# Shaping a nanobody against a phage tail assembly protein

The surface this nanobody covers is a largely helical patch, bordered by loop and strand, where charged side chains sit beside nonpolar ones. It belongs to a phage tail assembly protein from Parasutterella, and the sequence may be just one domain.

Target: MELVYPLKFGEETITNIEFKRPKQKLIRKLGYPFALKEDGEVRFFPDIVARYISELAALPMSVVDEMDAEDVLSASAEIVSFFGKDRPMVS

Starting nanobody: QVQLVESGGGLVQPGGSLRLSCAASRSITDDYTVGWYRQAPGKERESVASHFYSGNIYYADSVKGRFTISRDNAKNTVYLQMNSLKPEDTAVYYCTTEDLSTGEDSWGQGTQVTVSS

In silico complex, binder last:
Amino acid sequence: MELVYPLKFGEETITNIEFKRPKQKLIRKLGYPFALKEDGEVRFFPDIVARYISELAALPMSVVDEMDAEDVLSASAEIVSFFGKDRPMVS
Amino acid sequence: QVQLVESGGGLVQPGGSLRLSCAASRSITDDYTVGWYRQAPGKERESVASHFYSGNIYYADSVKGRFTISRDNAKNTVYLQMNSLKPEDTAVYYCTTEDLSTGEDSWGQGTQVTVSS
Repeated sequence: MELVYPLKFGEETITNIEFKRPKQKLIRKLGYPFALKEDGEVRFFPDIVARYISELAALPMSVVDEMDAEDVLSASAEIVSFFGKDRPMVS
Repeated sequence: QVQLVESGGGLVQPGGSLRLSCAASRSITDDYTVGWYRQAPGKERESVASHFYSGNIYYADSVKGRFTISRDNAKNTVYLQMNSLKPEDTAVYYCTTEDLSTGEDSWGQGTQVTVSS
């Protein structure tokens, strides 16, 4: 995903982050980063989301903690999509 | 808590190689993110390489292609193979671990690497 607010890490400027798909080992360790409410609304768990971002994008937590809220929300939505919310069926 | 002891540092000429080792006092299984940081005189500490719990690996751009992080969980040891060393790599190198569940960090005392002709 493209960052709206680039991150600085040492001498590097990070403008884009790429998430790998989570596997059961990570899910079992961290739990799900979201829950569905009765009305179908998604509730994110910010502490779990942050650890998913760190692990799936290979970014230290110190860098993840500097992400803008807009980018965190976008990352949260992308991470949730790995759990099949809007993904077409794969044969 | 994990106790970490680095070794393998020293003086090397530009273009040389060193292999840093980090012995852990207890098991550093797949449940830990492990990494190497460095701090040059007058500079802030920077991440050099990290091996994440998920298996993802990070390298700083300045070392990518020259440095390799690895770990041997059976020996409770983390390695940093440093090839094609440059004077800019001169720093104290620290081994780190992070418990993914608690976020607690452990740091070694550091080992000096000096790259000079």

All structures and binding outcomes here are computed, not measured. Numbering runs sequentially along each chain rather than following an antibody scheme. Each mutant is built on the template, the best design so far, and compared with it. Mutations are always in the binder.

## 1. Y53N

Q: In CDR2, Y53 rests on target K25, L26 and K29, with hydrogen bonds involving K25 and E55. Frankly, is Y53N bad news for binding?

A: Yes, predicted binding suffers badly, and no reliable pose emerges. Asparagine probably cannot cover the leucine and lysine carbon chains as a ring does.

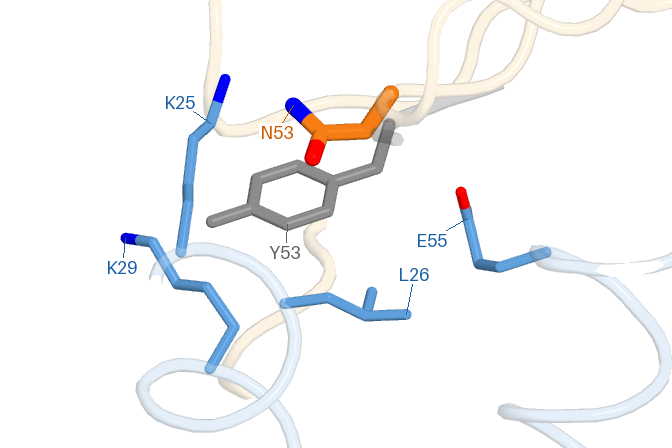
Y53N with target K25, L26, K29 and E55, showing the old side chain in gray, the new in orange and target residues in blue. Dashes in these pictures mark polar contacts in a single prediction; only those that persist from model to model count as bonds in the text.

## 2. Y53S

Q: Y53S trades the same ring, lying across target K25, L26 and K29, for a small hydroxyl side chain. Briefly, what is the expected effect?

A: It is expected to diminish binding sharply, with the pose uncertain. A hydroxyl alone appears to be no substitute for the ring.

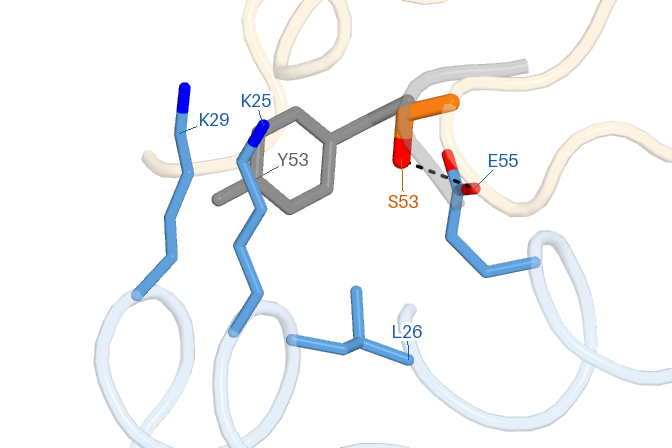
Y53S with target K25, L26, K29 and E55.

## 3. D31W+F52W+Y53E+L100Y

Q: Binder D31 forms a salt bridge with target K29, F52 covers S54, E55 and A58 through P60, Y53 covers K25, L26 and K29, and L100 meets K29, L30, R51 and E55. Would D31W+F52W+Y53E+L100Y be an upgrade?

A: No, it is a steep predicted downgrade, without a dependable pose. Losing the ring at 53 may contribute, but the mutations cannot be judged separately.

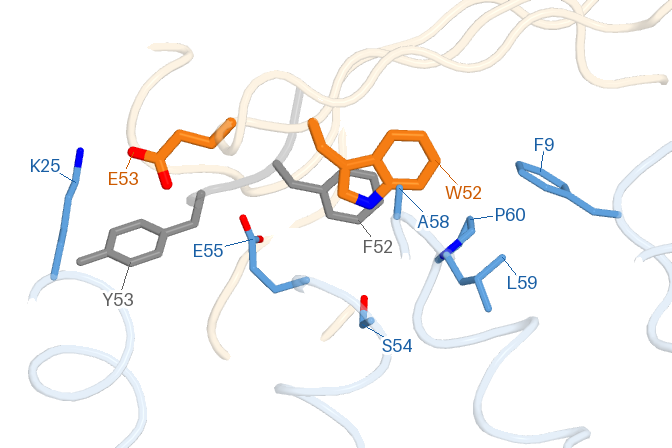
F52W+Y53E with target F9, K25, S54, E55, A58, L59 and P60.

## 4. S101L

Q: In CDR3, S101 only grazes target K29. True or false: with S101L, the nanobody no longer binds as well as the template.

A: False; it is predicted to bind about as well. Leucine leans on K29 and its backbone hydrogen-bonds to target R51, apparently to little benefit. The template stays.

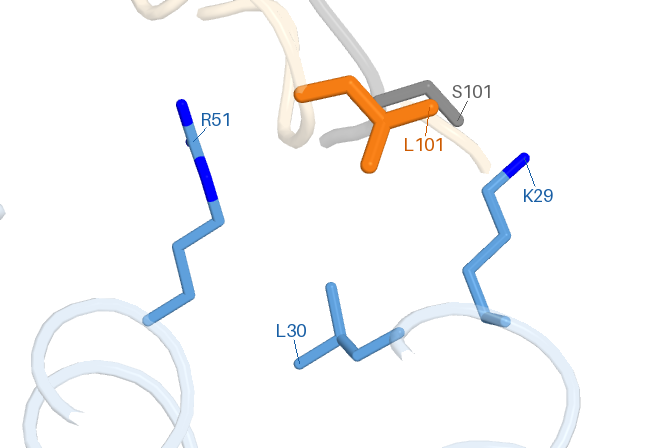
S101L with target K29, L30 and R51.

## 5. L100F

Q: Binder L100 lies against target K29, L30 and E55, and its backbone hydrogen-bonds to R51. Could L100F cost some grip?

A: No, the predicted grip tightens, and this becomes the template. Oddly, phenylalanine only brushes K29. Binder Y32 now meets target K29 and R51, and binder D30 gains a backbone hydrogen bond to K29, while binder T33, Y53 and D61 each lose a contact. The benefit may come from this rearrangement.

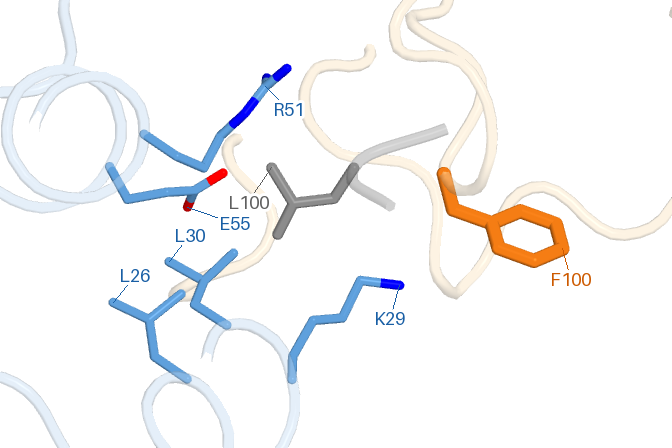
L100F with target L26, K29, L30, R51 and E55.

## 6. S54T

Q: Binder S54 nestles against target E55, hydrogen-bonding to both its side chain and backbone. Would ordering S54T give me a better binder?

A: No, a much worse one, by prediction. Threonine keeps those bonds and also touches target L26, so the contacts do not explain the drop. Perhaps this spot has little tolerance for extra bulk.

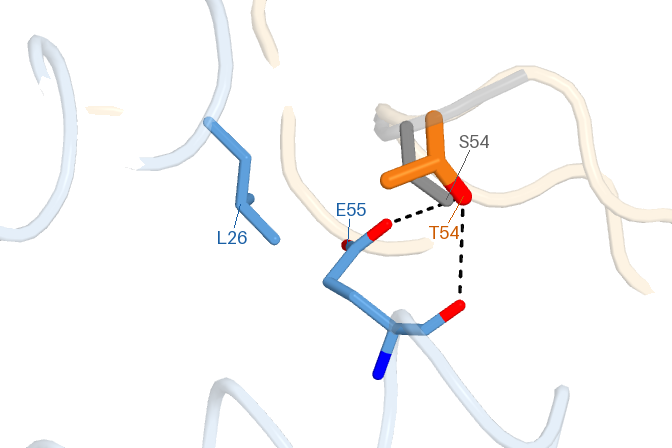
S54T with target L26 and E55.

## 7. Y58R

Q: In CDR2, Y58 leans on target F9. Honestly, is Y58R bad news?

A: No, good news: predicted binding rises, and the template takes R58. Arginine keeps the F9 contact, adds target A58 and hydrogen-bonds to the backbone of A57 and A58. Its long, donor-rich side chain likely suits the carbonyls exposed where that helix ends.

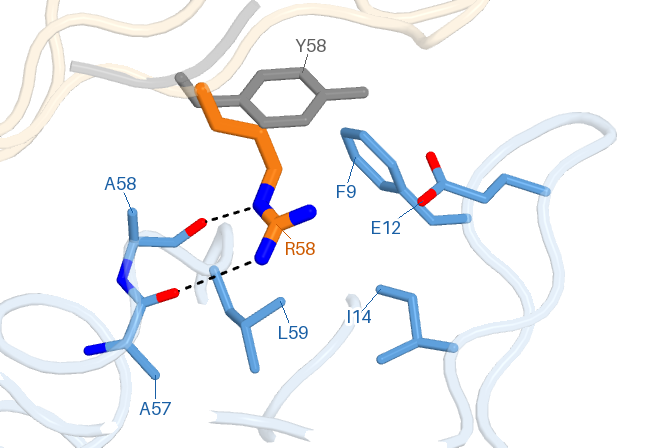
Y58R with target F9, E12, I14, A57, A58 and L59.

## 8. F52K+S54D+I57L+F100S

Q: Binder F52 covers target S54, E55 and A58 through P60, binder S54 bonds to E55, I57 skims A58, and F100 touches K29. In short, what should I expect from F52K+S54D+I57L+F100S?

A: Expect greatly diminished binding, with no trustworthy pose. Removing two rings and placing an acid beside target E55 are plausible causes, though none is isolated.

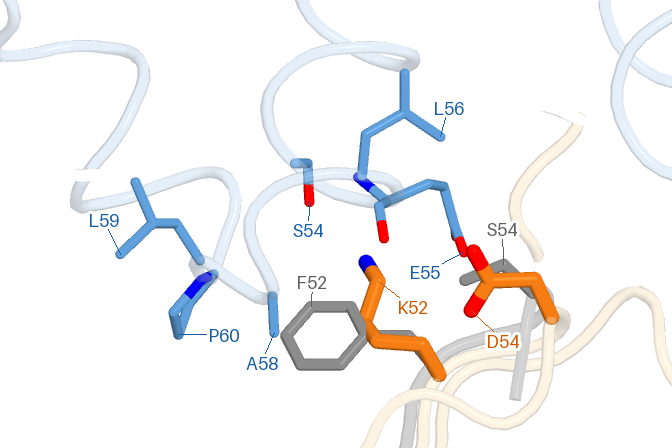
F52K+S54D, laid onto the template's pose, with target S54, E55, L56, A58, L59 and P60.

## 9. N56L+S101Q

Q: Binder N56 touches target K20 and hydrogen-bonds to it and to the E55 backbone, while S101 has no lasting contact. Suppose we swap in N56L+S101Q: is that an upgrade?

A: Yes, a predicted upgrade, and both mutations join the template. The new leucine settles against target K20, L56 and A58, while Q101 makes no consistent contact. Nonpolar packing may outweigh the lost hydrogen bonds, although the pair is only tested together.

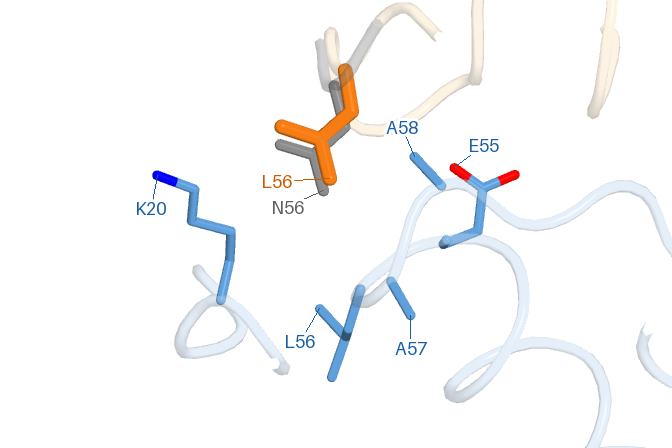
N56L with target K20, E55, L56, A57 and A58.

## 10. D31K+S50K+Y53F+F100I

Q: Binder D31 now has no stable contact, S50 grazes target P60, Y53 covers K25, L26 and K29, and F100 brushes K29. True or false: with D31K+S50K+Y53F+F100I, binding falls below the template's.

A: False; it is predicted to bind better, and all four carry forward. K31 skims target K29, K50 rests on P60, and F53 keeps the tyrosine's contacts, suggesting the hydroxyl is dispensable. I100 meets target L30, with a backbone hydrogen bond to R51.

Elsewhere, binder D30 trades its backbone bond to target K29 for a salt bridge, T33 regains its bond to E55, Q101 bonds to the K29 backbone, and Y32 loses its packing. No single mutation can claim the gain.

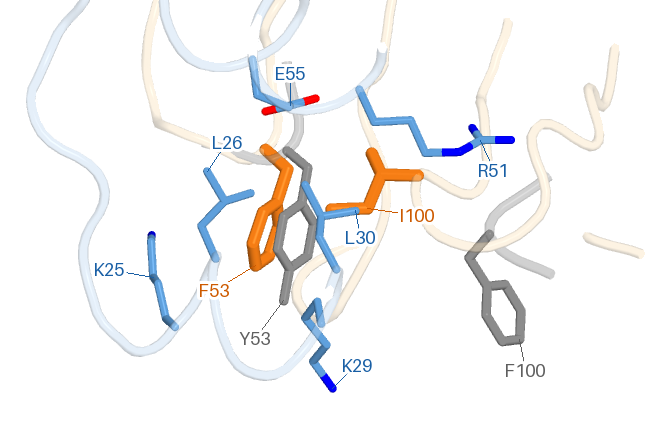
Y53F+F100I with target K25, L26, K29, L30, R51 and E55.

## 11. I100Q

Q: Binder I100 sits against target L30, its backbone bonded to R51. Could I100Q loosen the grip?

A: Yes, the modelled grip loosens greatly. Glutamine keeps the R51 bond and hydrogen-bonds to target E55, but leaves L30. A polar group seems a poor trade for nonpolar bulk here.

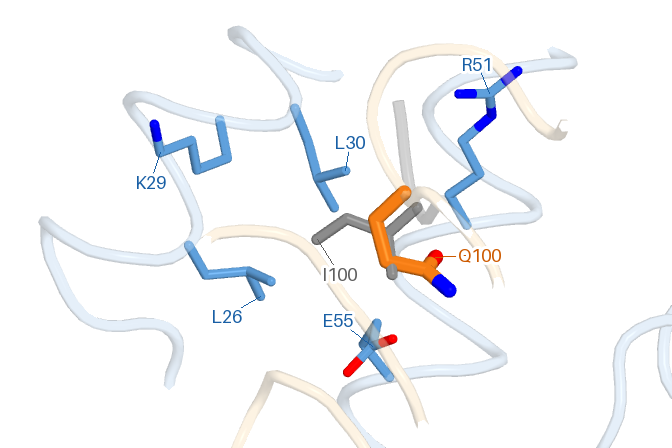
I100Q with target L26, K29, L30, R51 and E55.

## 12. I100Y

Q: I100Y puts a hydroxyl-bearing ring where isoleucine meets target L30 and R51. Would ordering it give me a better binder?

A: No, a far worse one is predicted. Tyrosine contacts target K29, L30 and E55 and hydrogen-bonds to E55, but the R51 bond goes. Binder D30 switches from target K29 to K25, while K50 and Q101 each lose a contact. Since phenylalanine does well here in an earlier template, the hydroxyl is a likelier problem than the ring.

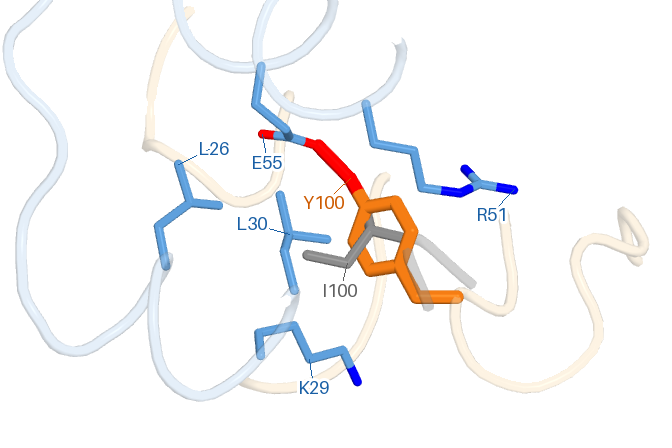
I100Y with target L26, K29, L30, R51 and E55.

## 13. S54M+L56M

Q: Binder S54 bonds to target E55, and binder L56 lies on target K20, L56, A57 and A58. Plainly, is S54M+L56M bad news?

A: Yes, predicted binding suffers. M56 keeps the leucine's partners, while M54 reaches target K23, K25 and L26 but loses the bond to E55's backbone. Bulk at 54 is a suspect, though either mutation could be responsible.

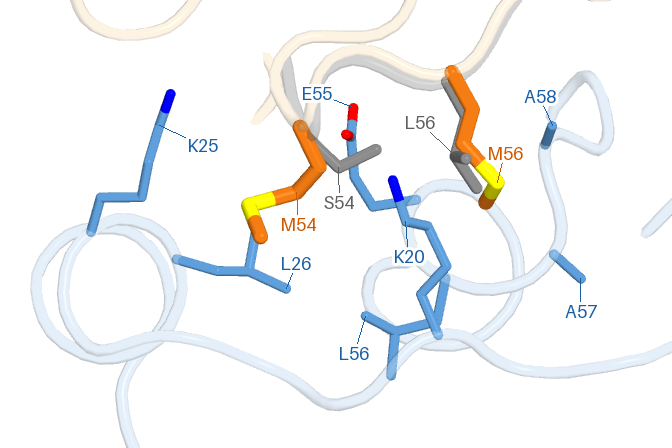
S54M+L56M with target K20, K25, L26, E55, L56, A57 and A58.

## 14. F53I

Q: Binder F53 spans target K25, L26 and K29, with a backbone bond to E55. In a sentence, what is the expected effect of F53I?

A: It is expected to diminish binding. Isoleucine holds L26 and E55 but misses both lysines, and binder D30 shifts from target K29 to K25. Being nonpolar seems insufficient without a ring's breadth.

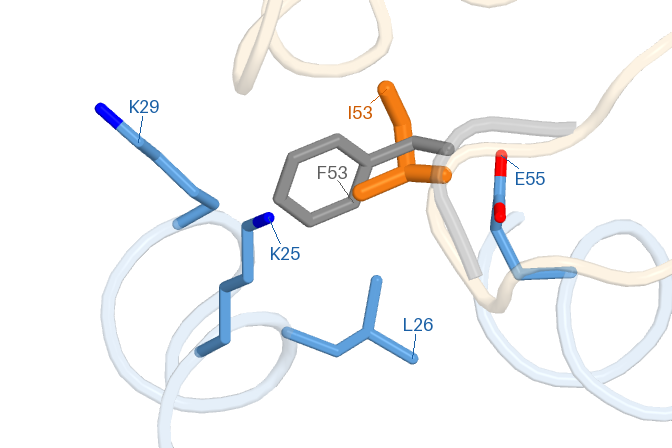
F53I with target K25, L26, K29 and E55.

## 15. F52W+F53V+T102D+G103N

Q: Binder F52 covers target S54, E55 and A58 through P60, F53 covers K25, L26 and K29, and T102 and G103 just reach R51. Would F52W+F53V+T102D+G103N be an upgrade?

A: No, it is a large predicted downgrade, and the pose is unresolved. Valine at 53 fits the pattern of costly ring losses, but the other mutations may share the blame.

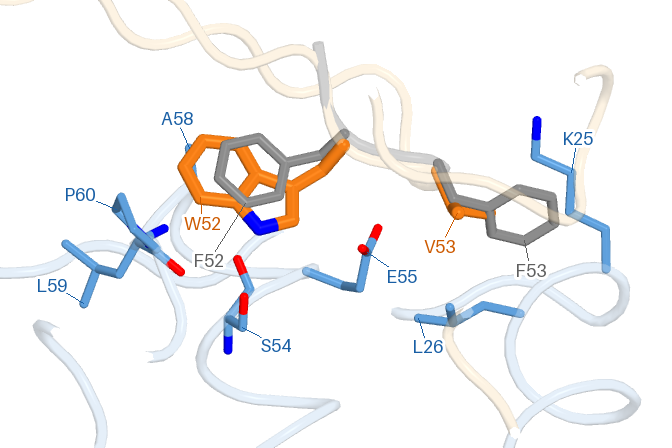
F52W+F53V, laid onto the template's pose, with target K25, L26, S54, E55, A58, L59 and P60.

## 16. S54T+Q101D

Q: Binder S54 bonds to target E55, while Q101 touches K29 and bonds to its backbone. True or false: with S54T+Q101D, the nanobody no longer matches the template.

A: True, it is predicted to bind less well. T54 bonds to E55 and adds target K20 and L26, while D101 only skims K29 and L30. Threonine's earlier showing makes it a suspect, but losing glutamine's bond may matter too.

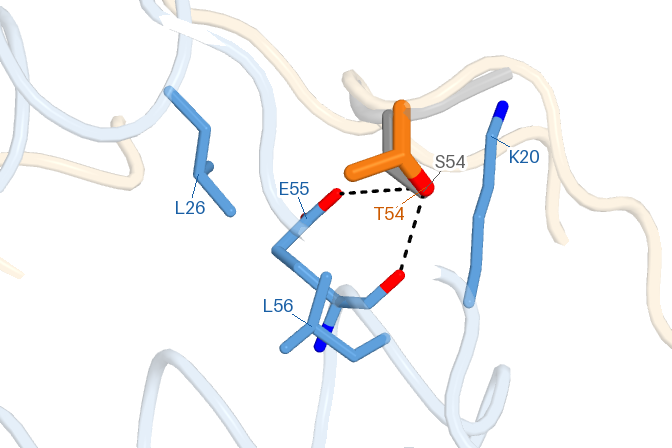
S54T with target K20, L26, E55 and L56.

## 17. F52M+F53N

Q: Binder F52 covers target S54, E55 and A58 through P60, and F53 covers K25, L26 and K29. Could F52M+F53N cost some grip?

A: Yes, the predicted grip loosens severely. M52 retains only target E55 and A58, and N53 hydrogen-bonds to K29 and E55 without the ring's packing. New backbone bonds from binder D30 and Q101 apparently cannot replace so much covered surface.

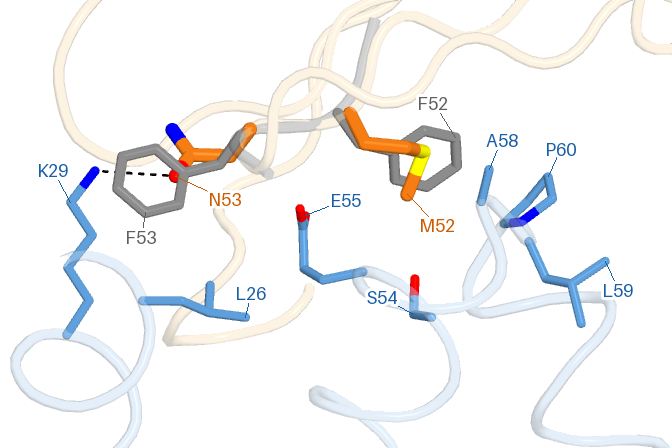
F52M+F53N with target L26, K29, S54, E55, A58, L59 and P60.

## What this target wants

The best design is mutant 10, which differs from the start by D31K+S50K+Y53F+N56L+Y58R+L100I+S101Q. It is predicted to bind far better than the start, with a confidently modelled interface.

Final nanobody: QVQLVESGGGLVQPGGSLRLSCAASRSITDKYTVGWYRQAPGKERESVAKHFFSGLIRYADSVKGRFTISRDNAKNTVYLQMNSLKPEDTAVYYCTTEDIQTGEDSWGQGTQVTVSS

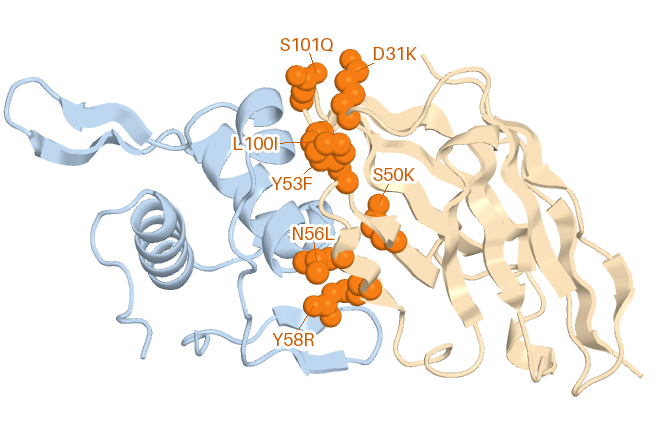
The final complex, with the target pale blue, the binder pale orange and side chains that differ from the start as orange spheres.

The predictions favor an interface carried mainly by CDR2. Binder position 53 wants an aromatic ring across target K25, L26 and K29, and position 54 a small serine against target E55. Phenylalanine at 52 covers the stretch toward target P60, though its replacements are only tested alongside other mutations. Arginine at 58 suits the backbone of target A57 and A58. Leucine at 56 fits the neighboring nonpolar surface, with its benefit seen only together with Q101.

In CDR3, the predictions favor a nonpolar residue at 100, with the final isoleucine resting on target L30. Binder D30, T33, K50 and Q101 supply supporting contacts whose individual value is unproven.

The models argue against losing the ring at 53, enlarging 54, or putting glutamine or tyrosine at 100. Extra contacts alone are a poor guide, since several mutants add hydrogen bonds or packing and still lose predicted binding.